A helical minibinder against a hemerythrin-like protein

The binder covers a mostly helical surface, part nonpolar and part polar, on a hemerythrin-like domain-containing protein from Pseudomonadota. All structures and effects on binding described here are computed, not measured.

Target sequence: METITTLLSQQHHDCDKLFAQTEASVATTQWERATTDFDRFLAAMEQHFTREEQILFPQVENHMGHTGGPTAVMRMEHEQMRQIFTEMAACITHSDQEQYLGLAETLLILMQQHNAKEEQILYPMSDNLLSHQFPALLEQLHQPGNKV

Starting binder sequence: RDFDEEDEEDFFDRLRRAIKDLFGDDDDDDEEFVREFLRFLRELYSDDEMREAVEEFRRRLERR

Predicted complex (target, then binder):
């Protein structure tokens, strides 16, 4: 049975695969492929963040009655990662392998810690709070959050 | 004496420990999140409709 936990954890796994593919392309100096792989990674990350920021987090925040709780921490971590994405994009544009791989090591740690808090804590609690809104909520979390 | 008050504090002390055990001994990385999450759970626990969701969450964690 699909839940917030299983759905959004799969998105984490999909993003992890794209991250690894991009790192491999950078590590072998395949810059055309690295550009394509990074754009795909970034699009997947932004879609995932947007689903959380526009759908999941507001539902949790409505139960809190304010926005200063655990979802504020997660939103701040999203912004930290977005800043790293910007620096990594510049590295690919300038073919700066060493700087990219250093940023990727930092990002990996941040993603792992961030995802663990969501998968172990926030997503399971959200399932308990929001199960009465399934399947409509789960359908929204499948939708593309950013259409350009 | 306020047994319900003491039982609630014991509930949240056990819950805090269960959450911290998920992340091991590296508590500086997630301290703010855990603090805010426990505050959130306390708010939910005071609501009769939401209390069961918090109790089910703890049961899930304690089964580890």
């Amino acid at each position: 049975m699909e839940t917030i936990t299983t759905l959004l954890s799969q998105q984490h796994h999909d993003c992890d695969k794209l991250f690894a593919q991009t790192e491999a392309s950078v590590a072998t100096t395949q810059w055309e492929r690295a550009t394509t792989d990074f754009d795909r990674f970034l699009a997947a990350m932004e879609q995932h963040f947007t689903r959380e920021e526009q759908i999941l987090f507001p539902q949790v925040e409505n139960h809190m009655g304010h926005t200063g709780g655990p979802t504020a921490v997660m939103r701040m971590e999203h912004e930290q990662m977005r800043q790293i994405f910007t620096e990594m994009a510049a590295c690919i544009t300038h073919s700066d392998q060493e700087q990219y791989l250093g940023l990727a090591e930092t990002l990996l740690i941040l993603m792992q810690q961030h995802n663990a808090k969501e998968e172990q804590i926030l997503y399971p609690m959200s399932d308990n709070l929001l199960s009465h809104q399934f399947p409509a909520l789960l359908e929204q979390l499948h939708q593309p959050g950013n259409k350009v | 004496r306020d047994f319900d008050e003491e039982d609630e504090e014991d509930f949240f002390d056990r819950l805090r420990r269960a959450i911290k055990d998920l992340f091991g001994d590296d508590d500086d990385d997630d301290e703010e999140f855990v603090r805010e999450f426990l505050r959130f759970l306390r708010e939910l626990y005071s609501d009769d409709e939401m209390r069961e969701a918090v109790e089910e969450f703890r049961r899930r964690l304690e089964r580890r």

On the target, the patch runs from Val60 through a loop carrying His66 to Gln80, and from Gln113 to Leu129. The binder has 64 residues and three helices. Each step changes only the binder and is compared with the running best, initially the starting design.

Step 1. Against the target, the Ile19Ala and Phe57Met variant is predicted to perform far worse than the running best. Ile19, in helix 1, rests on target Ile121, and Phe57, in helix 3, covers target Ile121, Pro124 and Met125. The variant has no reliable pose. Both substitutions remove nonpolar bulk around target Ile121, a plausible cause, though their shares cannot be separated.

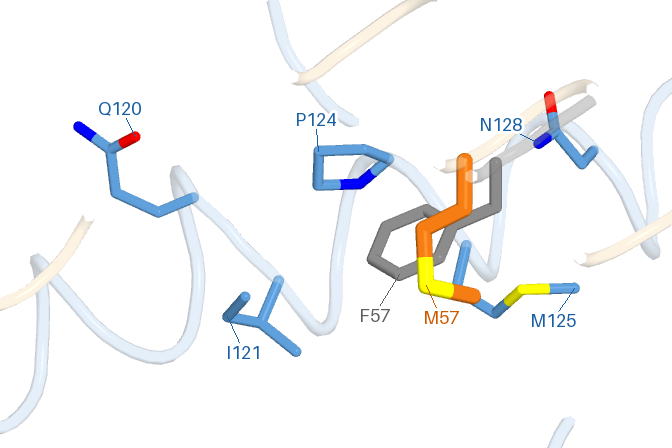
Phe57Met, overlaid on the earlier pose near target Ile121, Pro124 and Met125, with the old side chain gray, the new one orange and target residues blue. Throughout, dashed lines are the polar contacts of just the one model drawn; the text goes by what most predictions agree on, which may be fewer bonds.

Step 2. All told, the Phe33Met variant is expected to bind the target much more weakly. Phe33, in helix 2, sits among target Pro70, Val73, Met74, Lys117 and Ile121, and this substitution alone leaves the placement uncertain. Methionine is also hydrophobic, so the site probably depends on the shape of the flat, rigid ring.

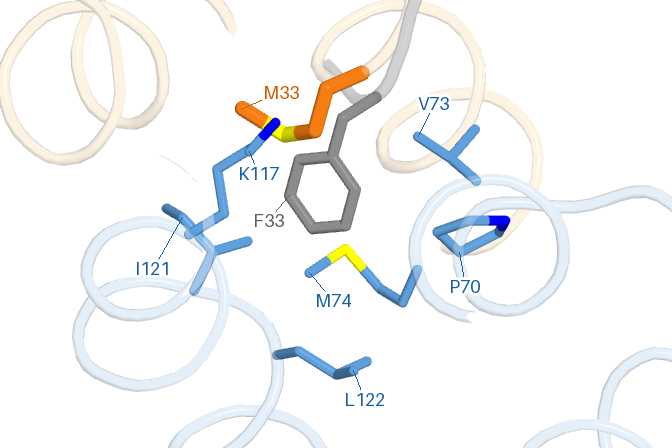
Phe33Met, overlaid on the earlier pose near target Pro70, Met74 and Ile121.

Step 3. When Asp29Asn and Arg60Glu are applied, predicted contact with the target strengthens. In helix 2, Asn29 keeps the aspartate's hydrogen bond to target Gln113, and in helix 3, Glu60 keeps the arginine's to target Asn128. Their packing on target Gln113 and Pro124, respectively, is lost, while binder Arg64 gains a hydrogen bond to the backbone of target Gln120. A neutral amide may suit the neighborhood of acidic target Glu77, but neither substitution is isolated. Both are carried forward.

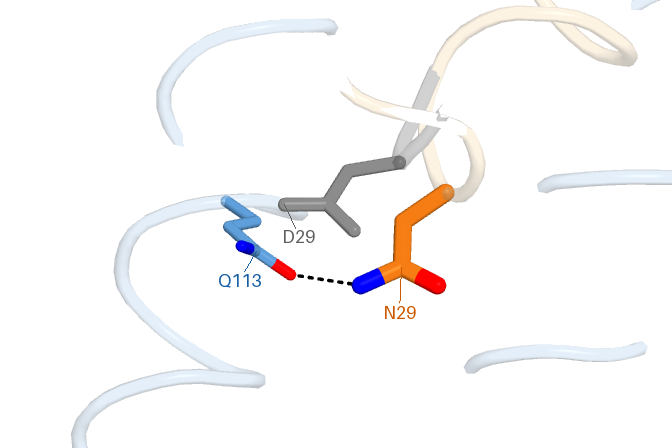
Asp29Asn beside target Gln113.

Step 4. The Phe33Trp and Leu44Met variant performs far worse than the running best in the prediction. No dependable pose remains to show what replaces Phe33's central packing, or the contact of Leu44, in helix 2, with target Leu129. Tryptophan may be too large for the site, although Met44 could also contribute.

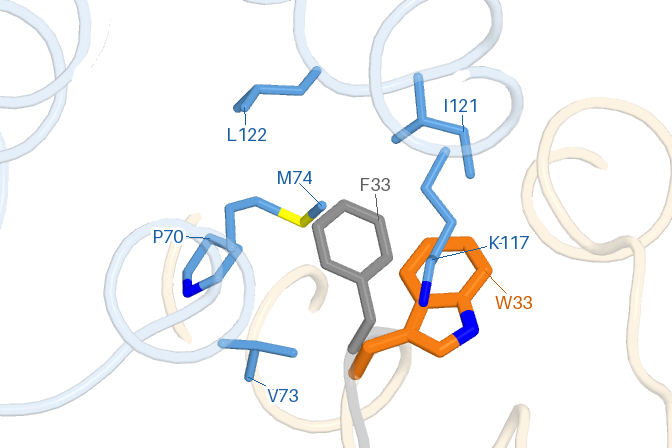
Phe33Trp, overlaid on the earlier pose near target Pro70, Val73 and Lys117.

Step 5. All told, the Arg39Gln and Leu44Arg variant has much weaker predicted binding. Arg39, in helix 2, only grazes target His66, whereas Leu44 lies against target Leu129. The variant cannot be placed with confidence. Putting a charge at a nonpolar contact seems the likelier cause.

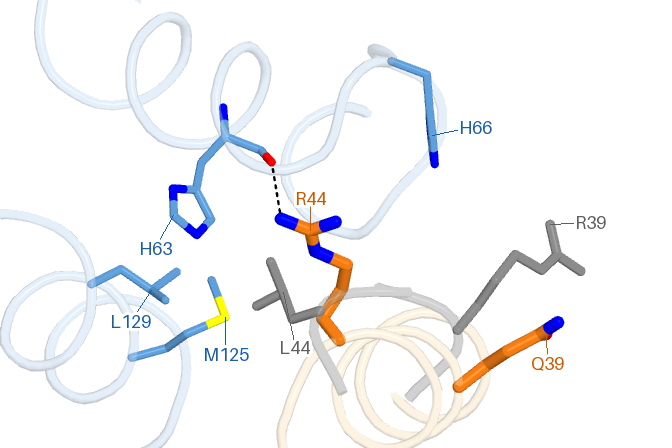
Leu44Arg and Arg39Gln with target His63, His66, Met125 and Leu129.

Step 6. When Phe40Val is applied, contact with the target should weaken. Phe40, in helix 2, spans target Val60, Met64 and Pro70, while valine reaches only Met64. Binder Leu22 also loses target Ile121, and binder Phe37 loses target Leu122. A short, branched side chain apparently underfills this site and loosens packing beyond it.

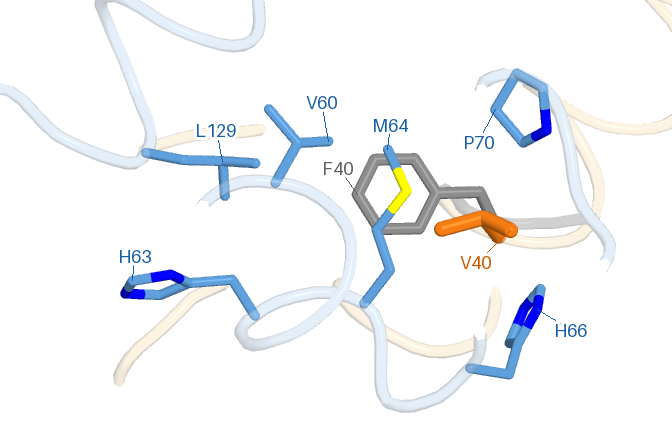
Phe40Val with target Val60, Met64 and Pro70.

Step 7. Against the target, the Phe37Tyr and Phe40Ile variant is predicted to fall far below the running best. Phe37, in helix 2, contacts target Pro70, Ile121, Leu122 and Met125, a nonpolar setting that may offer a hydroxyl no partner. Isoleucine, like valine, lacks Phe40's reach. Either could explain why no convincing pose emerges.

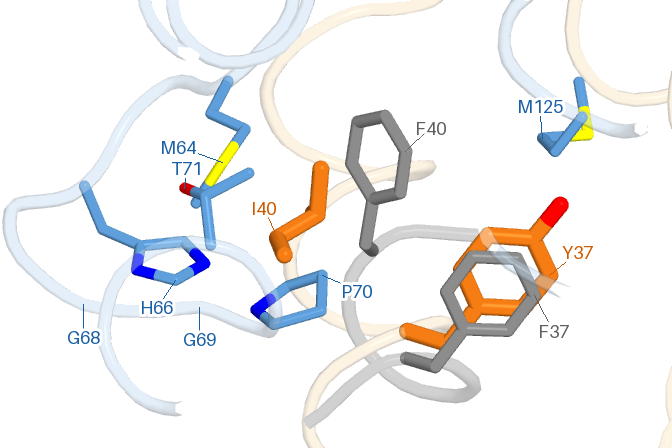
Phe37Tyr and Phe40Ile, overlaid on the earlier pose near target Met64, Pro70 and Met125.

Step 8. The Phe33Gln and Glu43Thr variant is expected to bind the target far more weakly. Glutamine brings a polar amide to the ring's largely nonpolar site, and threonine is probably too short for the hydrogen bond that Glu43, in helix 2, makes to target His66. The pose is unreliable, so neither explanation can be checked.

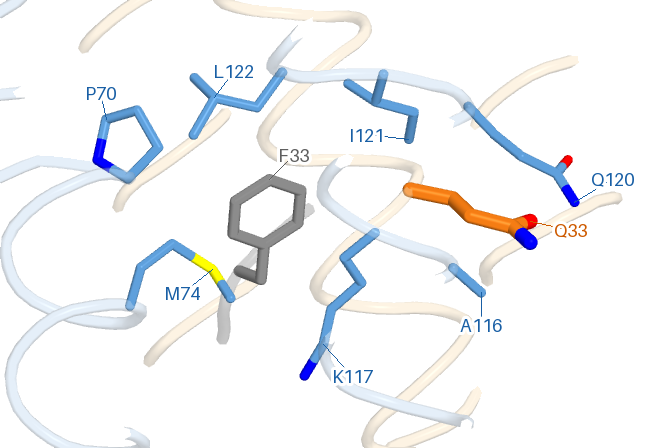
Phe33Gln, overlaid on the earlier pose near target Pro70, Met74 and Ile121.

Step 9. With Leu22Ile and Phe57Trp applied, modelled contact with the target weakens. Position 22, in helix 1, shifts from target Ile121 to Gln120. Trp57 keeps the phenylalanine's partners and adds target Asn128, and binder Asn29 gains a hydrogen bond to target Glu77. However, binder Asp30 loses target Lys117, and binder Phe37 loses target Leu122. The new shapes may gain peripheral contacts at the expense of central fit.

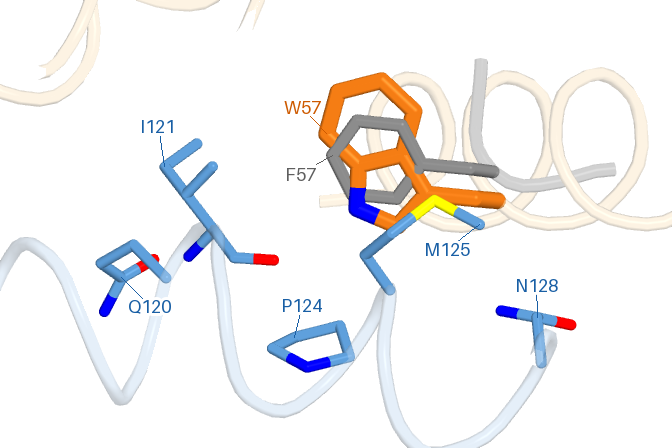
Phe57Trp with target Ile121, Pro124, Met125 and Asn128.

Step 10. Against the target, the Glu56Asn variant is predicted to perform on par with the running best. Either side chain at this helix 3 position only brushes target Asn128, so its charge and length seem to matter little. Glu56 stays.

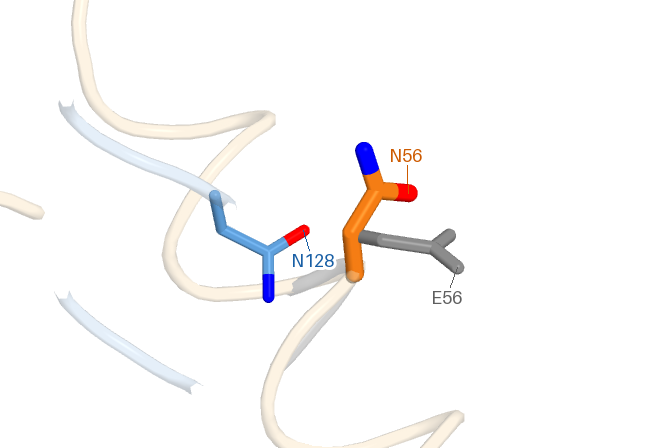
Glu56Asn beside target Asn128.

Step 11. All told, the Phe57Leu and Glu60Arg variant binds far more weakly in the prediction. Its placement is uncertain. Arginine at position 60 already formed a hydrogen bond to target Asn128 in the starting design, so suspicion falls mainly on leucine, which offers target Ile121, Pro124 and Met125 less surface than a ring.

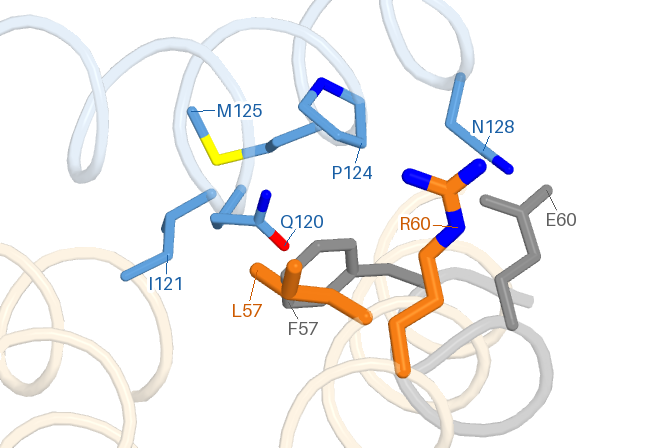
Phe57Leu and Glu60Arg with target Ile121, Pro124, Met125 and Asn128.

Step 12. When Phe23Tyr and Leu41Met are applied, contact with the target should weaken sharply. Phe23, in helix 1, lies on target Ala116, Lys117 and Ile121, and Leu41, in helix 2, meets target Met125. No trustworthy pose results. The added hydroxyl or the more flexible methionine might disturb this packing.

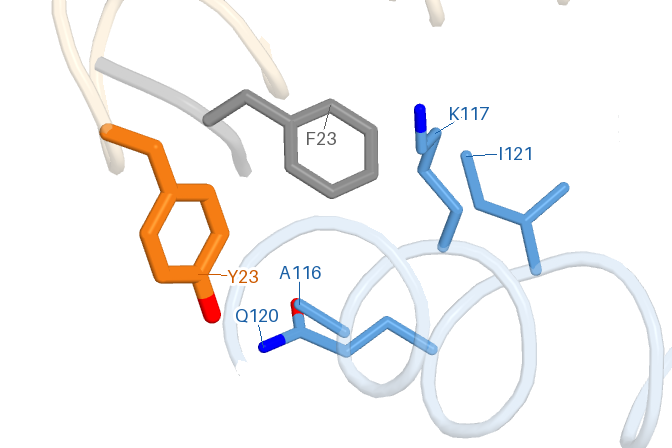
Phe23Tyr, overlaid on the earlier pose near target Ala116, Lys117 and Ile121.

Step 13. Against the target, the Ala18Met variant is predicted to perform better than the running best. Neither residue at this helix 1 position touches the target consistently, though binder Phe23 gains contact with target Gln120. Methionine may adjust the binder's own packing, but the contacts do little to explain the result. Met18 is carried forward.

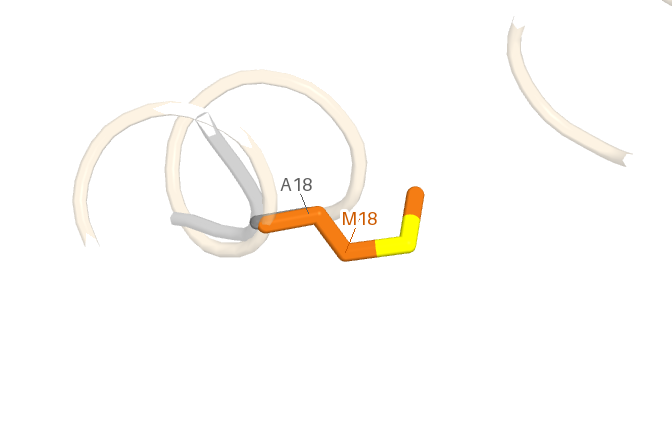
Ala18Met, with no target residue close enough to be drawn.

Step 14. All told, the Phe23Ile and Phe37Met variant is expected to bind the target more strongly. Ile23 keeps target Lys117 and Ile121 but gives up Ala116 and Gln120. Met37 keeps target Pro70, Ile121 and Leu122 but gives up Met125. Binder Asn29 gains a hydrogen bond to target Gln80, while binder Asp30 comes close to the like charge of target Glu77. Slimmer nonpolar side chains may let the helices settle better, though neither can be credited alone. Both are carried forward.

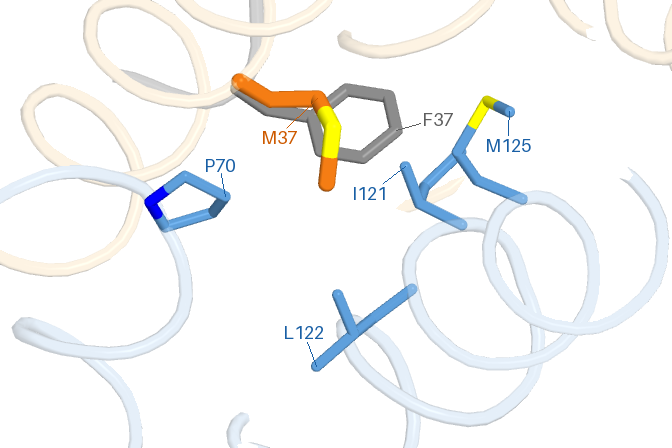
Phe37Met with target Pro70, Ile121, Leu122 and Met125.

Step 15. When Leu22Trp and Phe57Met are applied, predicted contact with the target weakens greatly. Trp22 meets target Gln120 instead of Ile121, and Met57 retains only target Met125, losing Ile121 and Pro124. Binder Phe40 replaces Leu41 against target Met125. Both substituted positions thus leave target Ile121, which probably accounts for much of the loss.

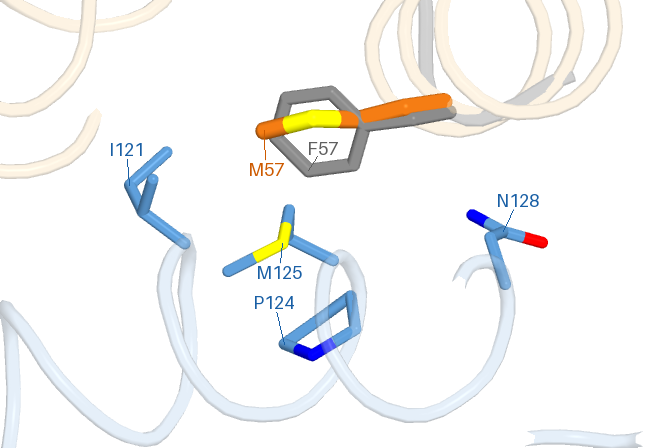
Phe57Met with target Ile121, Pro124 and Met125.

Step 16. The Met37Leu and Phe57Met variant is predicted to perform worse than the running best. Leu37 trades target Leu122 for Met125, and Met57 again holds only target Met125. Binder Phe40 gains target Met125 and binder Arg64 packs against target Gln120, but binder Leu22, Leu41 and Ala53 lose target Ile121, Met125 and Asn128, respectively. The repeated pattern suggests that methionine cannot cover the surface that Phe57 does.

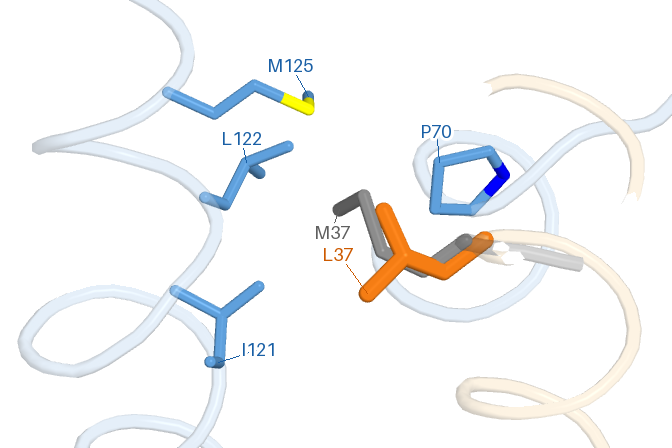
Met37Leu with target Pro70, Ile121, Leu122 and Met125.

Step 17. All told, the Phe33Arg and Phe57Leu variant has far weaker computed binding. Both rings flanking target Ile121 are gone, and no credible pose remains. Arginine also brings positive charge to a largely nonpolar site beside target Lys117, which is probably unfavorable.

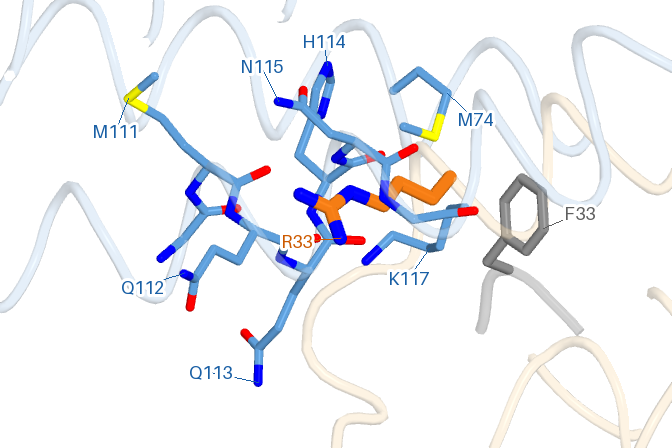
Phe33Arg, overlaid on the earlier pose near target Met74, Gln113 and Lys117.

Step 18. When Asp2Tyr and Asp25Phe are applied, contact with the target should persist about unchanged. Both positions lie in loops and make no lasting target contact before or after. Binder Asp26 gains a hydrogen bond to target Gln113, and binder Asp30 no longer crowds target Glu77, without evident benefit. Neither substitution is kept.

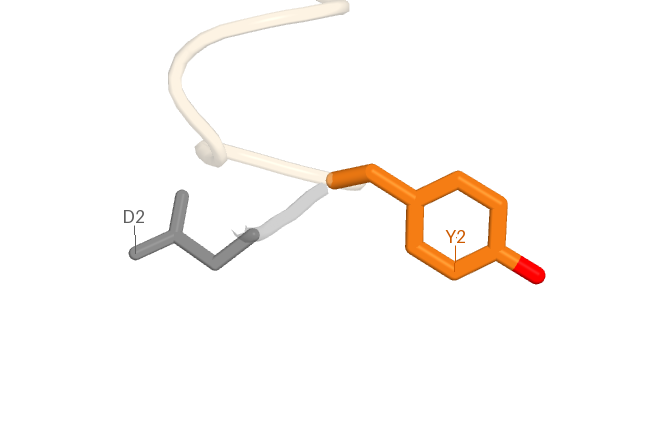
Asp2Tyr, with the old binder overlaid on the new pose and no target residue close enough to be drawn.

The best design overall comes from step 14 and carries Ala18Met, Phe23Ile, Asp29Asn, Phe37Met and Arg60Glu. It is predicted to bind far better than the starting design, with a confidently modelled interface.

Final binder sequence: RDFDEEDEEDFFDRLRRMIKDLIGDDDDNDEEFVREMLRFLRELYSDDEMREAVEEFRRELERR

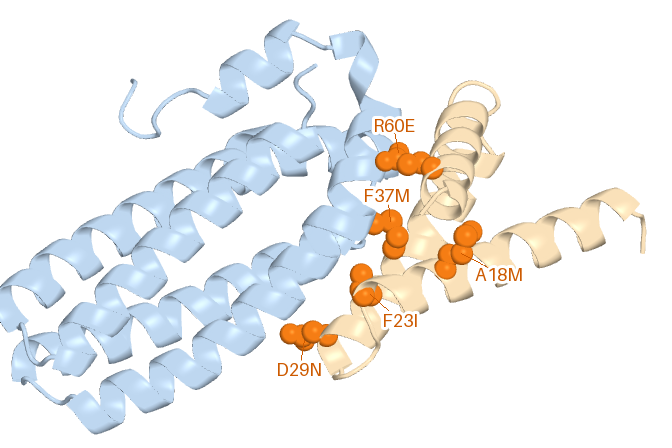
The final complex, with the target pale blue, the binder pale orange and side chains that differ from the start as orange spheres.

The predictions favor a nonpolar core around target Ile121 and Pro70, carried by phenylalanine at binder positions 33, 40 and 57. Single substitutions support the first two, while the case for Phe57 rests on paired changes. Aliphatic binder residues complete the core: Ile19, Leu22 and Ile23 on target Ile121, Met37 on target Pro70, Ile121 and Leu122, Leu41 on target Met125, and Leu44 on target Leu129. Met18 appears to help indirectly.

At the rim, the favored design uses polar side chains. Binder Asn29 hydrogen-bonds to target Glu77 and Gln80, binder Glu43 to target His66, binder Glu60 to target Asn128, and binder Arg64 to target Gln120, while binder Asp30 forms a salt bridge with target Lys117. The predictions argue against shrinking or enlarging the key phenylalanines and, less directly, against putting hydroxyls, amides or charges into the nonpolar core.